Biochemist: How does a binder cover a helical patch where greasy side chains lie among charged and polar ones, without stranding those groups away from water? The target is a ribosomal protein L7Ae/L30e/S12e/Gadd45 domain-containing protein from Delphacidae.

Its sequence is: MALVYCERSCDIPDRQRLEAETPDVENRRIGKEVAAVLNGAIKEKRAICGLLAAIRQLELDPFRIACCLLPQHPGADRASHIHTILLQAFCYEQNIAIIQVDSQEKLKHYTSETDCSCVLILQPWSKEKDTLAEKQLLKRIRDFSTLHSIQPIFKLPAT

The starting minibinder, 92 residues long, is: DRSQEDLRLFLRILRRMMSSNPGLRYLYAQLESLAERYVYYAQRAADEELPPAERAEAERQMFGLLERLDRRAEEILRRMRRNRRRRRRRRR

Modelled complex:
């Protein structure tokens, strides 16, 4: 991409950060971080899969939810689409971060679940187990969204 | 049926959203009204004791209401996304 090359040349120390990634490369790197955070949550049994289970958790205790992974749903029926919209609206109300990812099938691979229409990642069971990776991920996503003025869809690693 | 259970959860969540977000009360009230009508016709469409013609009419009404629900939900989501972007900019 010409934009990447044209922006590289001015200040070597400051430009090293700018030269490291195009938006597409940064997107895929963030996708790898999402997968890593998800895998950690799965090992700690902090992942809840499926729209129905997620909605129940939102009603029960939304403060336990660190973020919501939301895959693209090509071909979803209208009722499922409405429930997905409602889930998102509820997350916005509760200040729960929504991380859009490219594929439900990739989420199914990581979780070994049959329904990954969404995946909630819960807060760590212990405050001292707060993962720096999860906090850094959410900050990086906020920075990415602000810089590009979009709600990006992150590409998870191929399975 | 799984569809009926999902509709009941949908309605419960909608009522909770109305109680916890008064700034969007008007839009949530419209959603609740449509959702109650949708549940009514969905129950009639699934009622095997009704004549087939009445179940077919209920199905038609049900799908029309579902389309209207979809449009209202999309409007709410668009407004929430817009408000979140404004909050992020204002925090600077």
């Amino acid at each position: 991409m010409a934009l990447v090359y044209c922006e590289r040349s001015c200040d070597i120390p400051d430009r090293q950060r700018l030269e490291a990634e195009t938006p597409d490369v940064e997107n895929r790197r963030i996708g790898k971080e999402v997968a890593a955070v998800l895998n950690g949550a799965i090992k700690e049994k902090r992942a809840i899969c499926g729209l129905l289970a997620a909605i129940r958790q939102l009603e029960l205790d939304p403060f336990r939810i660190a973020c919501c992974l939301l895959p693209q749903h090509p071909g979803a029926d209208r009722a499922s689409h409405i429930h997905t919209i409602l889930l998102q609206a509820f997350c916005y109300e509760q200040n729960i971060a929504i991380i859009q990812v490219d594929s439900q099938e990739k989420l199914k691979h990581y979780t070994s679940e049959t329904d990954c229409s969404c995946v909630l990642i819960l807060q760590p069971w212990s405050k001292e187990k707060d993962t720096l990776a999860e906090k850094q991920l959410l900050k990086r996503i906020r920075d990415f969204s602000t810089l590009h003025s979009i709600q990006p869809i992150f590409k998870l690693p191929a399975t | 049926d799984r569809s009926q259970e999902d509709l009941r959860l949908f309605l419960r969540i909608l009522r909770r959203m109305m109680s916890s977000n008064p700034g969007l009360r008007y839009l949530y009230a419209q959603l609740e009204s449509l959702a109650e009508r949708y549940v009514y016709y969905a129950q009639r469409a699934a009622d095997e004791e009704l004549p087939p013609a009445e179940r077919a009419e209920a199905e038609r009404q049900m799908f029309g209401l579902l389309e209207r629900l979809d449009r209202r939900a999309e409007e709410i989501l668009r407004r929430m996304r817009r408000n979140r972007r404004r909050r992020r900019r204002r925090r600077r």

Structural biologist: The binder meets that patch with its first and third helices. All structures and binding outcomes here are computed, and none has been measured. Each step makes substitutions in the running best binder and is judged against it.

Biochemist: What do Asp70 to Glu and Arg84 to Leu do to binding?

Structural biologist: They strengthen predicted binding, and both carry forward. In helix 3, the longer Glu70 keeps the packing against target Arg78 and Ile82, adding a salt bridge to that arginine and a hydrogen bond to target His81. Leu84 rests on target Tyr92, as arginine does. The acid's extra reach may explain the gain, but neither substitution is tested alone.

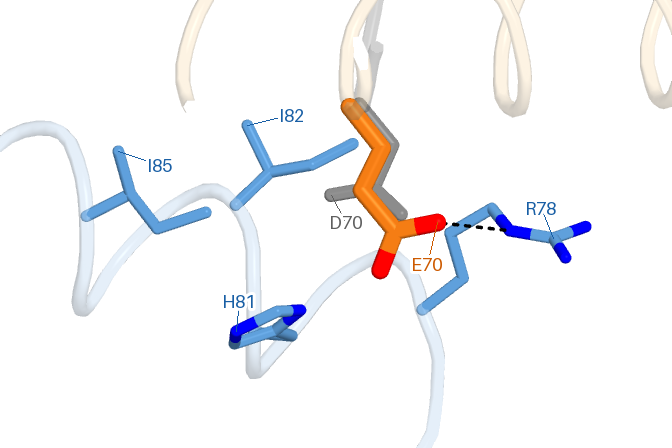
Asp70 to Glu, with the old side chain gray, the new one orange, and target Arg78, His81, Ile82 and Ile85 blue. Each close-up shows one of several predicted models, with close polar atoms joined by dashes; some don't hold up in repeat predictions, and the text doesn't count them.

Biochemist: Is Leu7 to Ala with Arg81 to Phe harmful or helpful to the complex?

Structural biologist: Roughly neutral in the prediction, so neither is kept. Position 7, in helix 1, has no steady contact either way. In helix 3, Phe81 gives up hydrogen bonds to target Gln88 and Tyr92 and lies against target Gln151. New helix 1 contacts with target Ala79 and His83 may compensate.

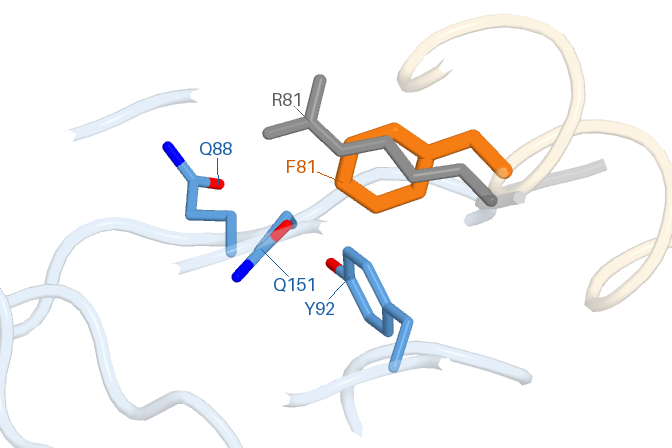
Arg81 to Phe, with target Gln88, Tyr92 and Gln151.

Biochemist: Does the variant with Ile13 to Asp and Met80 to Phe lose or gain affinity?

Structural biologist: Neither, as modelled, and the running best stands. Asp13 loses isoleucine's packing against target Ile55, Glu59 and Phe90, while Phe80 keeps target Ala89 but leaves target Tyr92 and Glu93. The binder shifts, and fresh contacts through its Ser3 and Leu7 may offset the losses.

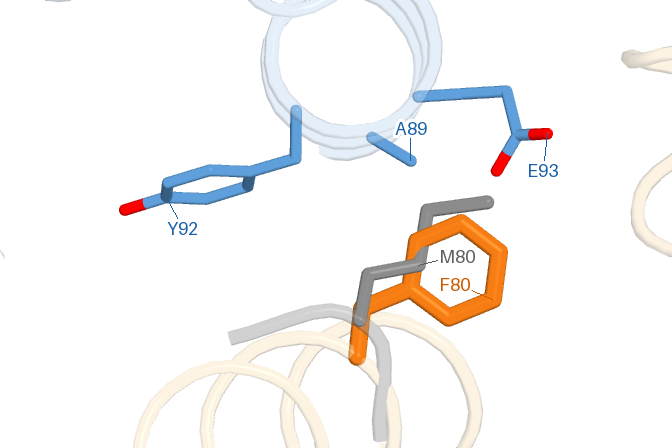
Met80 to Phe, with target Ala89, Tyr92 and Glu93.

Biochemist: Summarise the binding consequence of Ser3 to Thr with Arg90 to Gln.

Structural biologist: Predicted binding is unaltered, and both are dropped. These positions lie near opposite ends of the binder, neither steadily touching the target. Afterwards, Thr3 only grazes target Ala79 and Gln90 remains free.

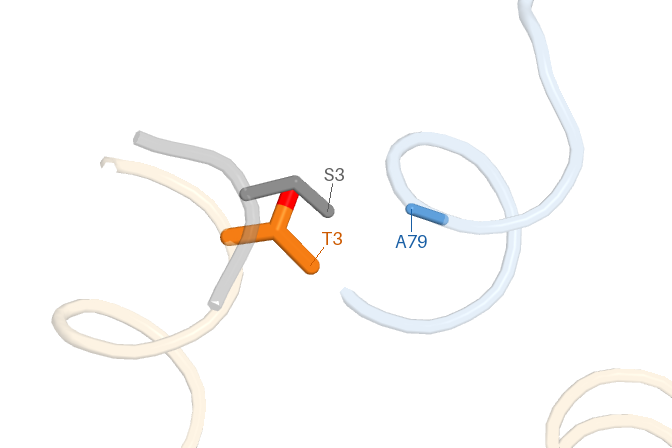
Ser3 to Thr, with target Ala79.

Biochemist: What happens to binding with Leu84 to Ile and Arg92 to Glu?

Structural biologist: It is predicted to hold steady, so neither stays. Isoleucine covers target Tyr92 much as leucine does. The binder's terminal residue trades a salt bridge with target Asp143 for a glancing touch on target Thr146, suggesting that bridge contributes little.

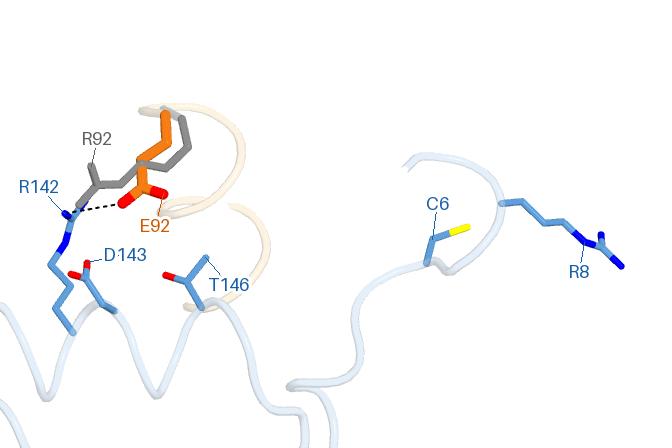
Arg92 to Glu, with target Arg142, Asp143 and Thr146.

Biochemist: Do Leu77 to Arg and Arg85 to Ala harm or help the complex?

Structural biologist: They help, by the prediction, and both join the running best. In helix 3, Arg77 retains leucine's packing on target Ile85, Gln88 and Tyr92, adds target Ala89, and hydrogen bonds to the glutamine. Arginine's long stem can stand in for a greasy residue while its tip finds a polar partner. Ala85 sheds only faint contacts with target His148 and Ser149. Helix 1 contacts also rearrange, and the credit belongs to the pair.

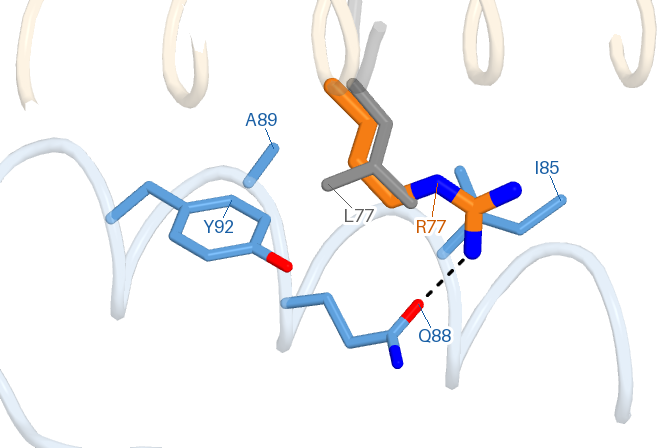
Leu77 to Arg, with target Ile85, Gln88, Ala89 and Tyr92.

Biochemist: Tell me whether Asp6 to Ile loses or gains affinity relative to the running best.

Structural biologist: It gains predicted affinity and is kept. In helix 1, aspartate sits against target Leu52, whereas isoleucine settles against target Leu51 and His83. A nonpolar side chain probably suits this spot because it avoids stripping water from a charge. Among other adjustments, the backbone of binder Ser3 gains a hydrogen bond to target His83, and binder Phe10 reaches target Phe90.

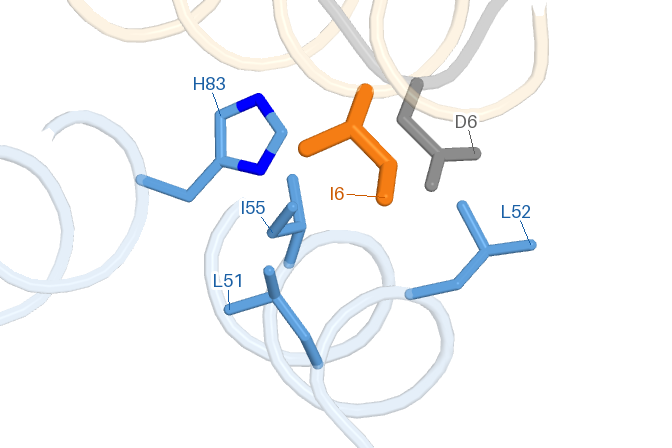
Asp6 to Ile, with target Leu51, Leu52, Ile55 and His83.

Biochemist: Sum up the effect of Arg81 to Lys on binding.

Structural biologist: No notable change is expected, and arginine stays. Both long, positive side chains lean on target Tyr92 and hydrogen bond to the backbone of target Ser149.

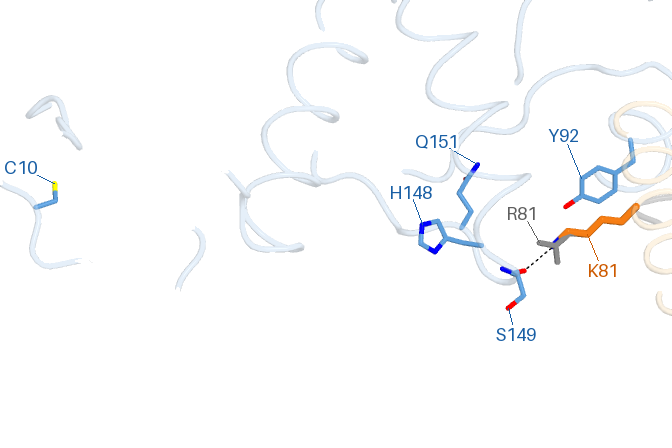
Arg81 to Lys, with target Tyr92, His148 and Ser149.

Biochemist: What does Leu31 to Arg do to binding?

Structural biologist: It greatly weakens predicted binding and is discarded. Leu31, in helix 2, only brushes target Leu86. Arginine forms a salt bridge with target Glu93, but the binder shifts: its Leu66 leaves target Arg78 and Ala79, and its Glu70 loses the bridge to that arginine. The leucine may help support the arrangement of the binding helices.

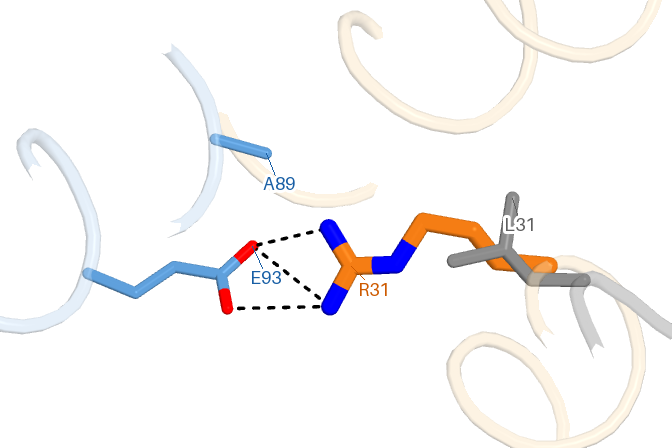
Leu31 to Arg, with the old binder laid onto the new pose, beside target Ala89 and Glu93.

Biochemist: Is Met80 to Leu harmful or helpful?

Structural biologist: Neither, as computed, so methionine remains. Both residues lie against target Ala89 and Glu93, consistent with their similar size and nonpolar character.

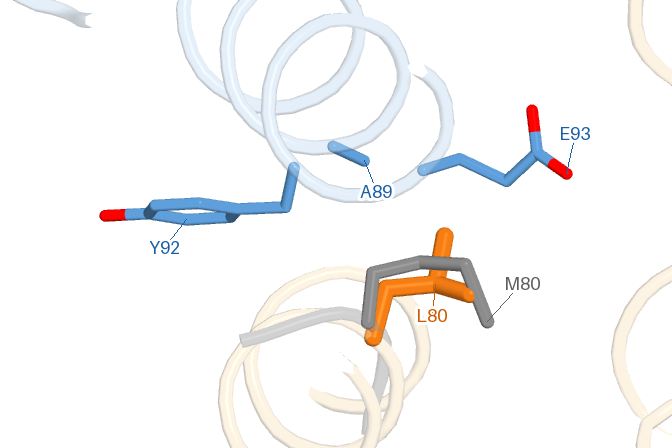
Met80 to Leu, with target Ala89, Tyr92 and Glu93.

Biochemist: Does pairing Arg81 to Lys with Arg90 to Gly lose or gain affinity?

Structural biologist: Predicted affinity is about the same, and the pair is set aside. Lysine again preserves the contacts with target Tyr92 and Ser149. Position 90 has no steady partner before or after, and glycine's flexibility probably costs little so near the end of helix 3.

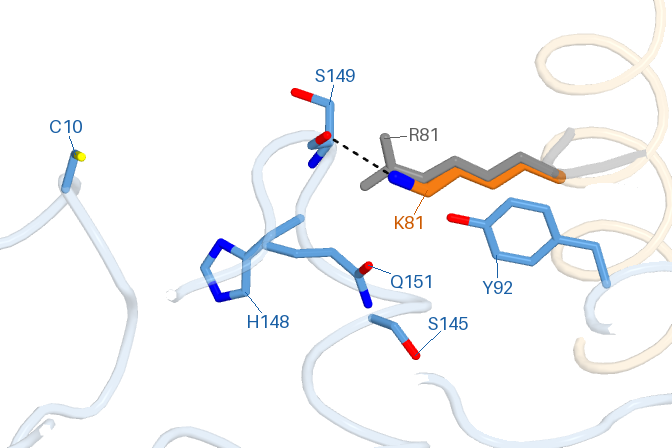
Arg81 to Lys, with target Tyr92, Ser145 and Ser149.

Biochemist: Summarise the consequence of Leu66 to Val with Leu69 to Ile.

Structural biologist: Modelled binding is reduced, so both helix 3 leucines stay. Leu66 spans target Arg78, Ala79 and Ile82, while the shorter valine reaches only the arginine. Ile69 firms up a faint contact with target Ile82, and binder Ile13 loses target Ile55. Lost packing may be responsible, as may branching near the backbone, which helices tolerate less well, but the two substitutions cannot be separated.

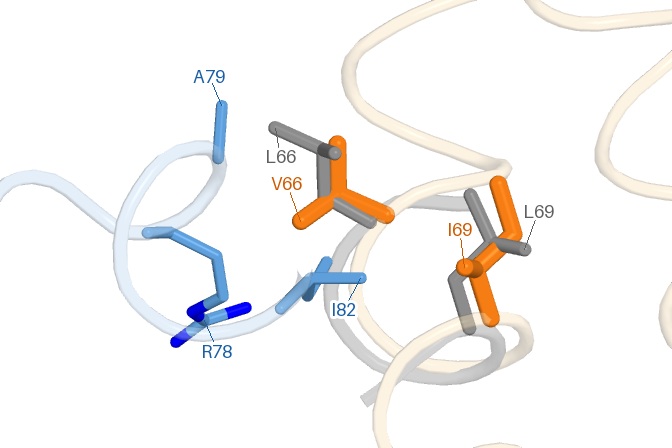
Leu66 to Val and Leu69 to Ile, with target Arg78, Ala79 and Ile82.

Biochemist: How does Leu7 to Thr affect binding?

Structural biologist: The prediction shows nothing notable, and leucine stays. Light touches on target His83 and Leu86 give way to a hydrogen bond with that histidine. Binder Ser3 loses its backbone bond to the same residue, so the changes may cancel.

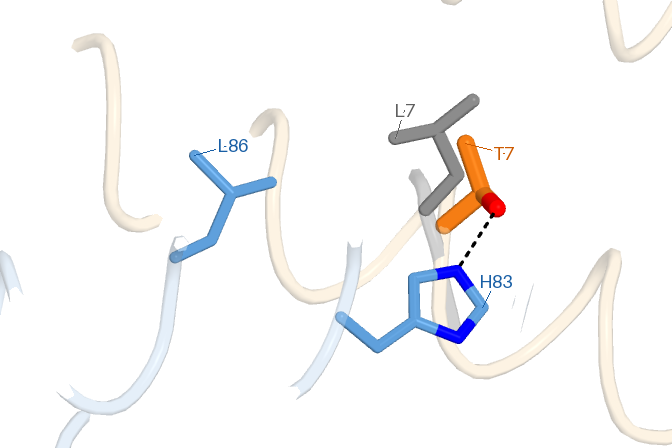
Leu7 to Thr, with target His83 and Leu86.

Biochemist: Are Phe10 to Asn and Glu70 to Trp harmful or helpful together?

Structural biologist: Roughly neutral, as predicted, and neither is adopted. Phe10 contacts target Leu51, Ile55, His83, Leu86, Leu87 and Phe90, of which asparagine keeps only Leu86 and Phe90. Trp70 forfeits the polar bonds to target Arg78 and His81 and lies on target Ile82 and Ile85. New packing here and elsewhere might compensate, but the contacts do not really explain why such losses are tolerated.

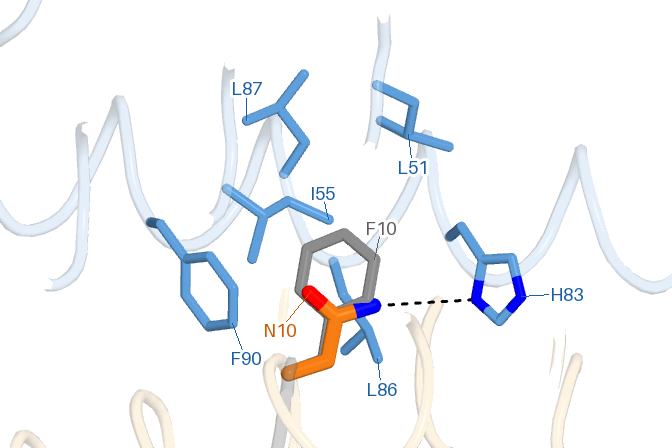
Phe10 to Asn, with target Leu51, Ile55, His83, Leu86, Leu87 and Phe90.

Biochemist: Is affinity lost or gained with Leu9 to Arg and Leu84 to Phe?

Structural biologist: Neither is predicted, so the running best is unchanged. Leu9 skims target Leu52 and Ile55. Arginine packs against that isoleucine and bridges to target Glu59, but approaches the positive target Arg56, perhaps cancelling the benefit. Phe84 meets target Tyr92 and Asn95 just as leucine does.

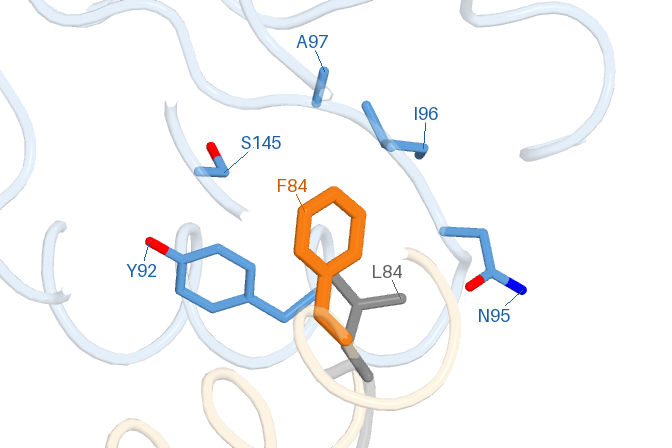
Leu84 to Phe, with target Tyr92 and Asn95.

Biochemist: Which design is best overall?

Structural biologist: The one combining Asp6 to Ile, Asp70 to Glu, Leu77 to Arg, Arg84 to Leu and Arg85 to Ala. Its predicted binding is far better than the starting design's, and its interface is modelled with confidence.

Its sequence is: DRSQEILRLFLRILRRMMSSNPGLRYLYAQLESLAERYVYYAQRAADEELPPAERAEAERQMFGLLERLERRAEEIRRRMRRNLARRRRRRR

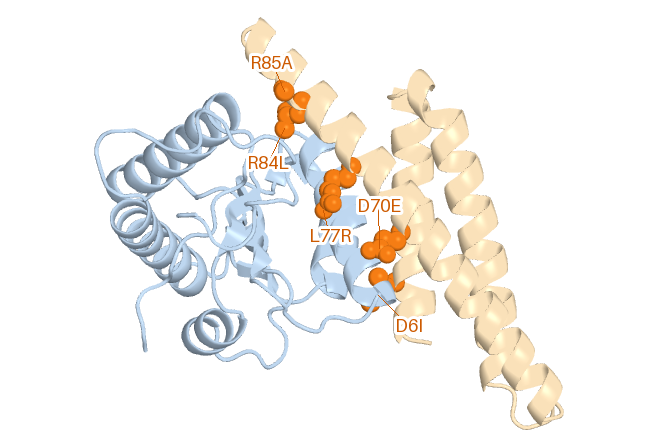
The whole final complex, with the target pale blue, the binder pale orange, and side chains that differ from the start as orange spheres.

Biochemist: What does this target want from a binder?

Structural biologist: The predictions favor nonpolar packing bordered by long polar side chains. On binder helix 1, the clearest preference is isoleucine over aspartate at position 6, against target Leu51 and His83. Binder Phe10 and Ile13 cover the patch around target Ile55 and Phe90, although each tolerates a polar replacement within a paired substitution.

On binder helix 3, they favor leucine at 66 against target Ile82, glutamate at 70 reaching target Arg78 and His81, arginine at 77 beside target Gln88, and a nonpolar residue at 84 on target Tyr92. Those preferences all come from paired substitutions, and the glutamate is not indispensable. Binder position 80 accepts methionine or leucine, and 81 arginine or lysine.

They disfavor combining valine at 66 with isoleucine at 69 and, most strongly, arginine at binder position 31, where a new salt bridge comes with a displaced binder and the loss of established contacts.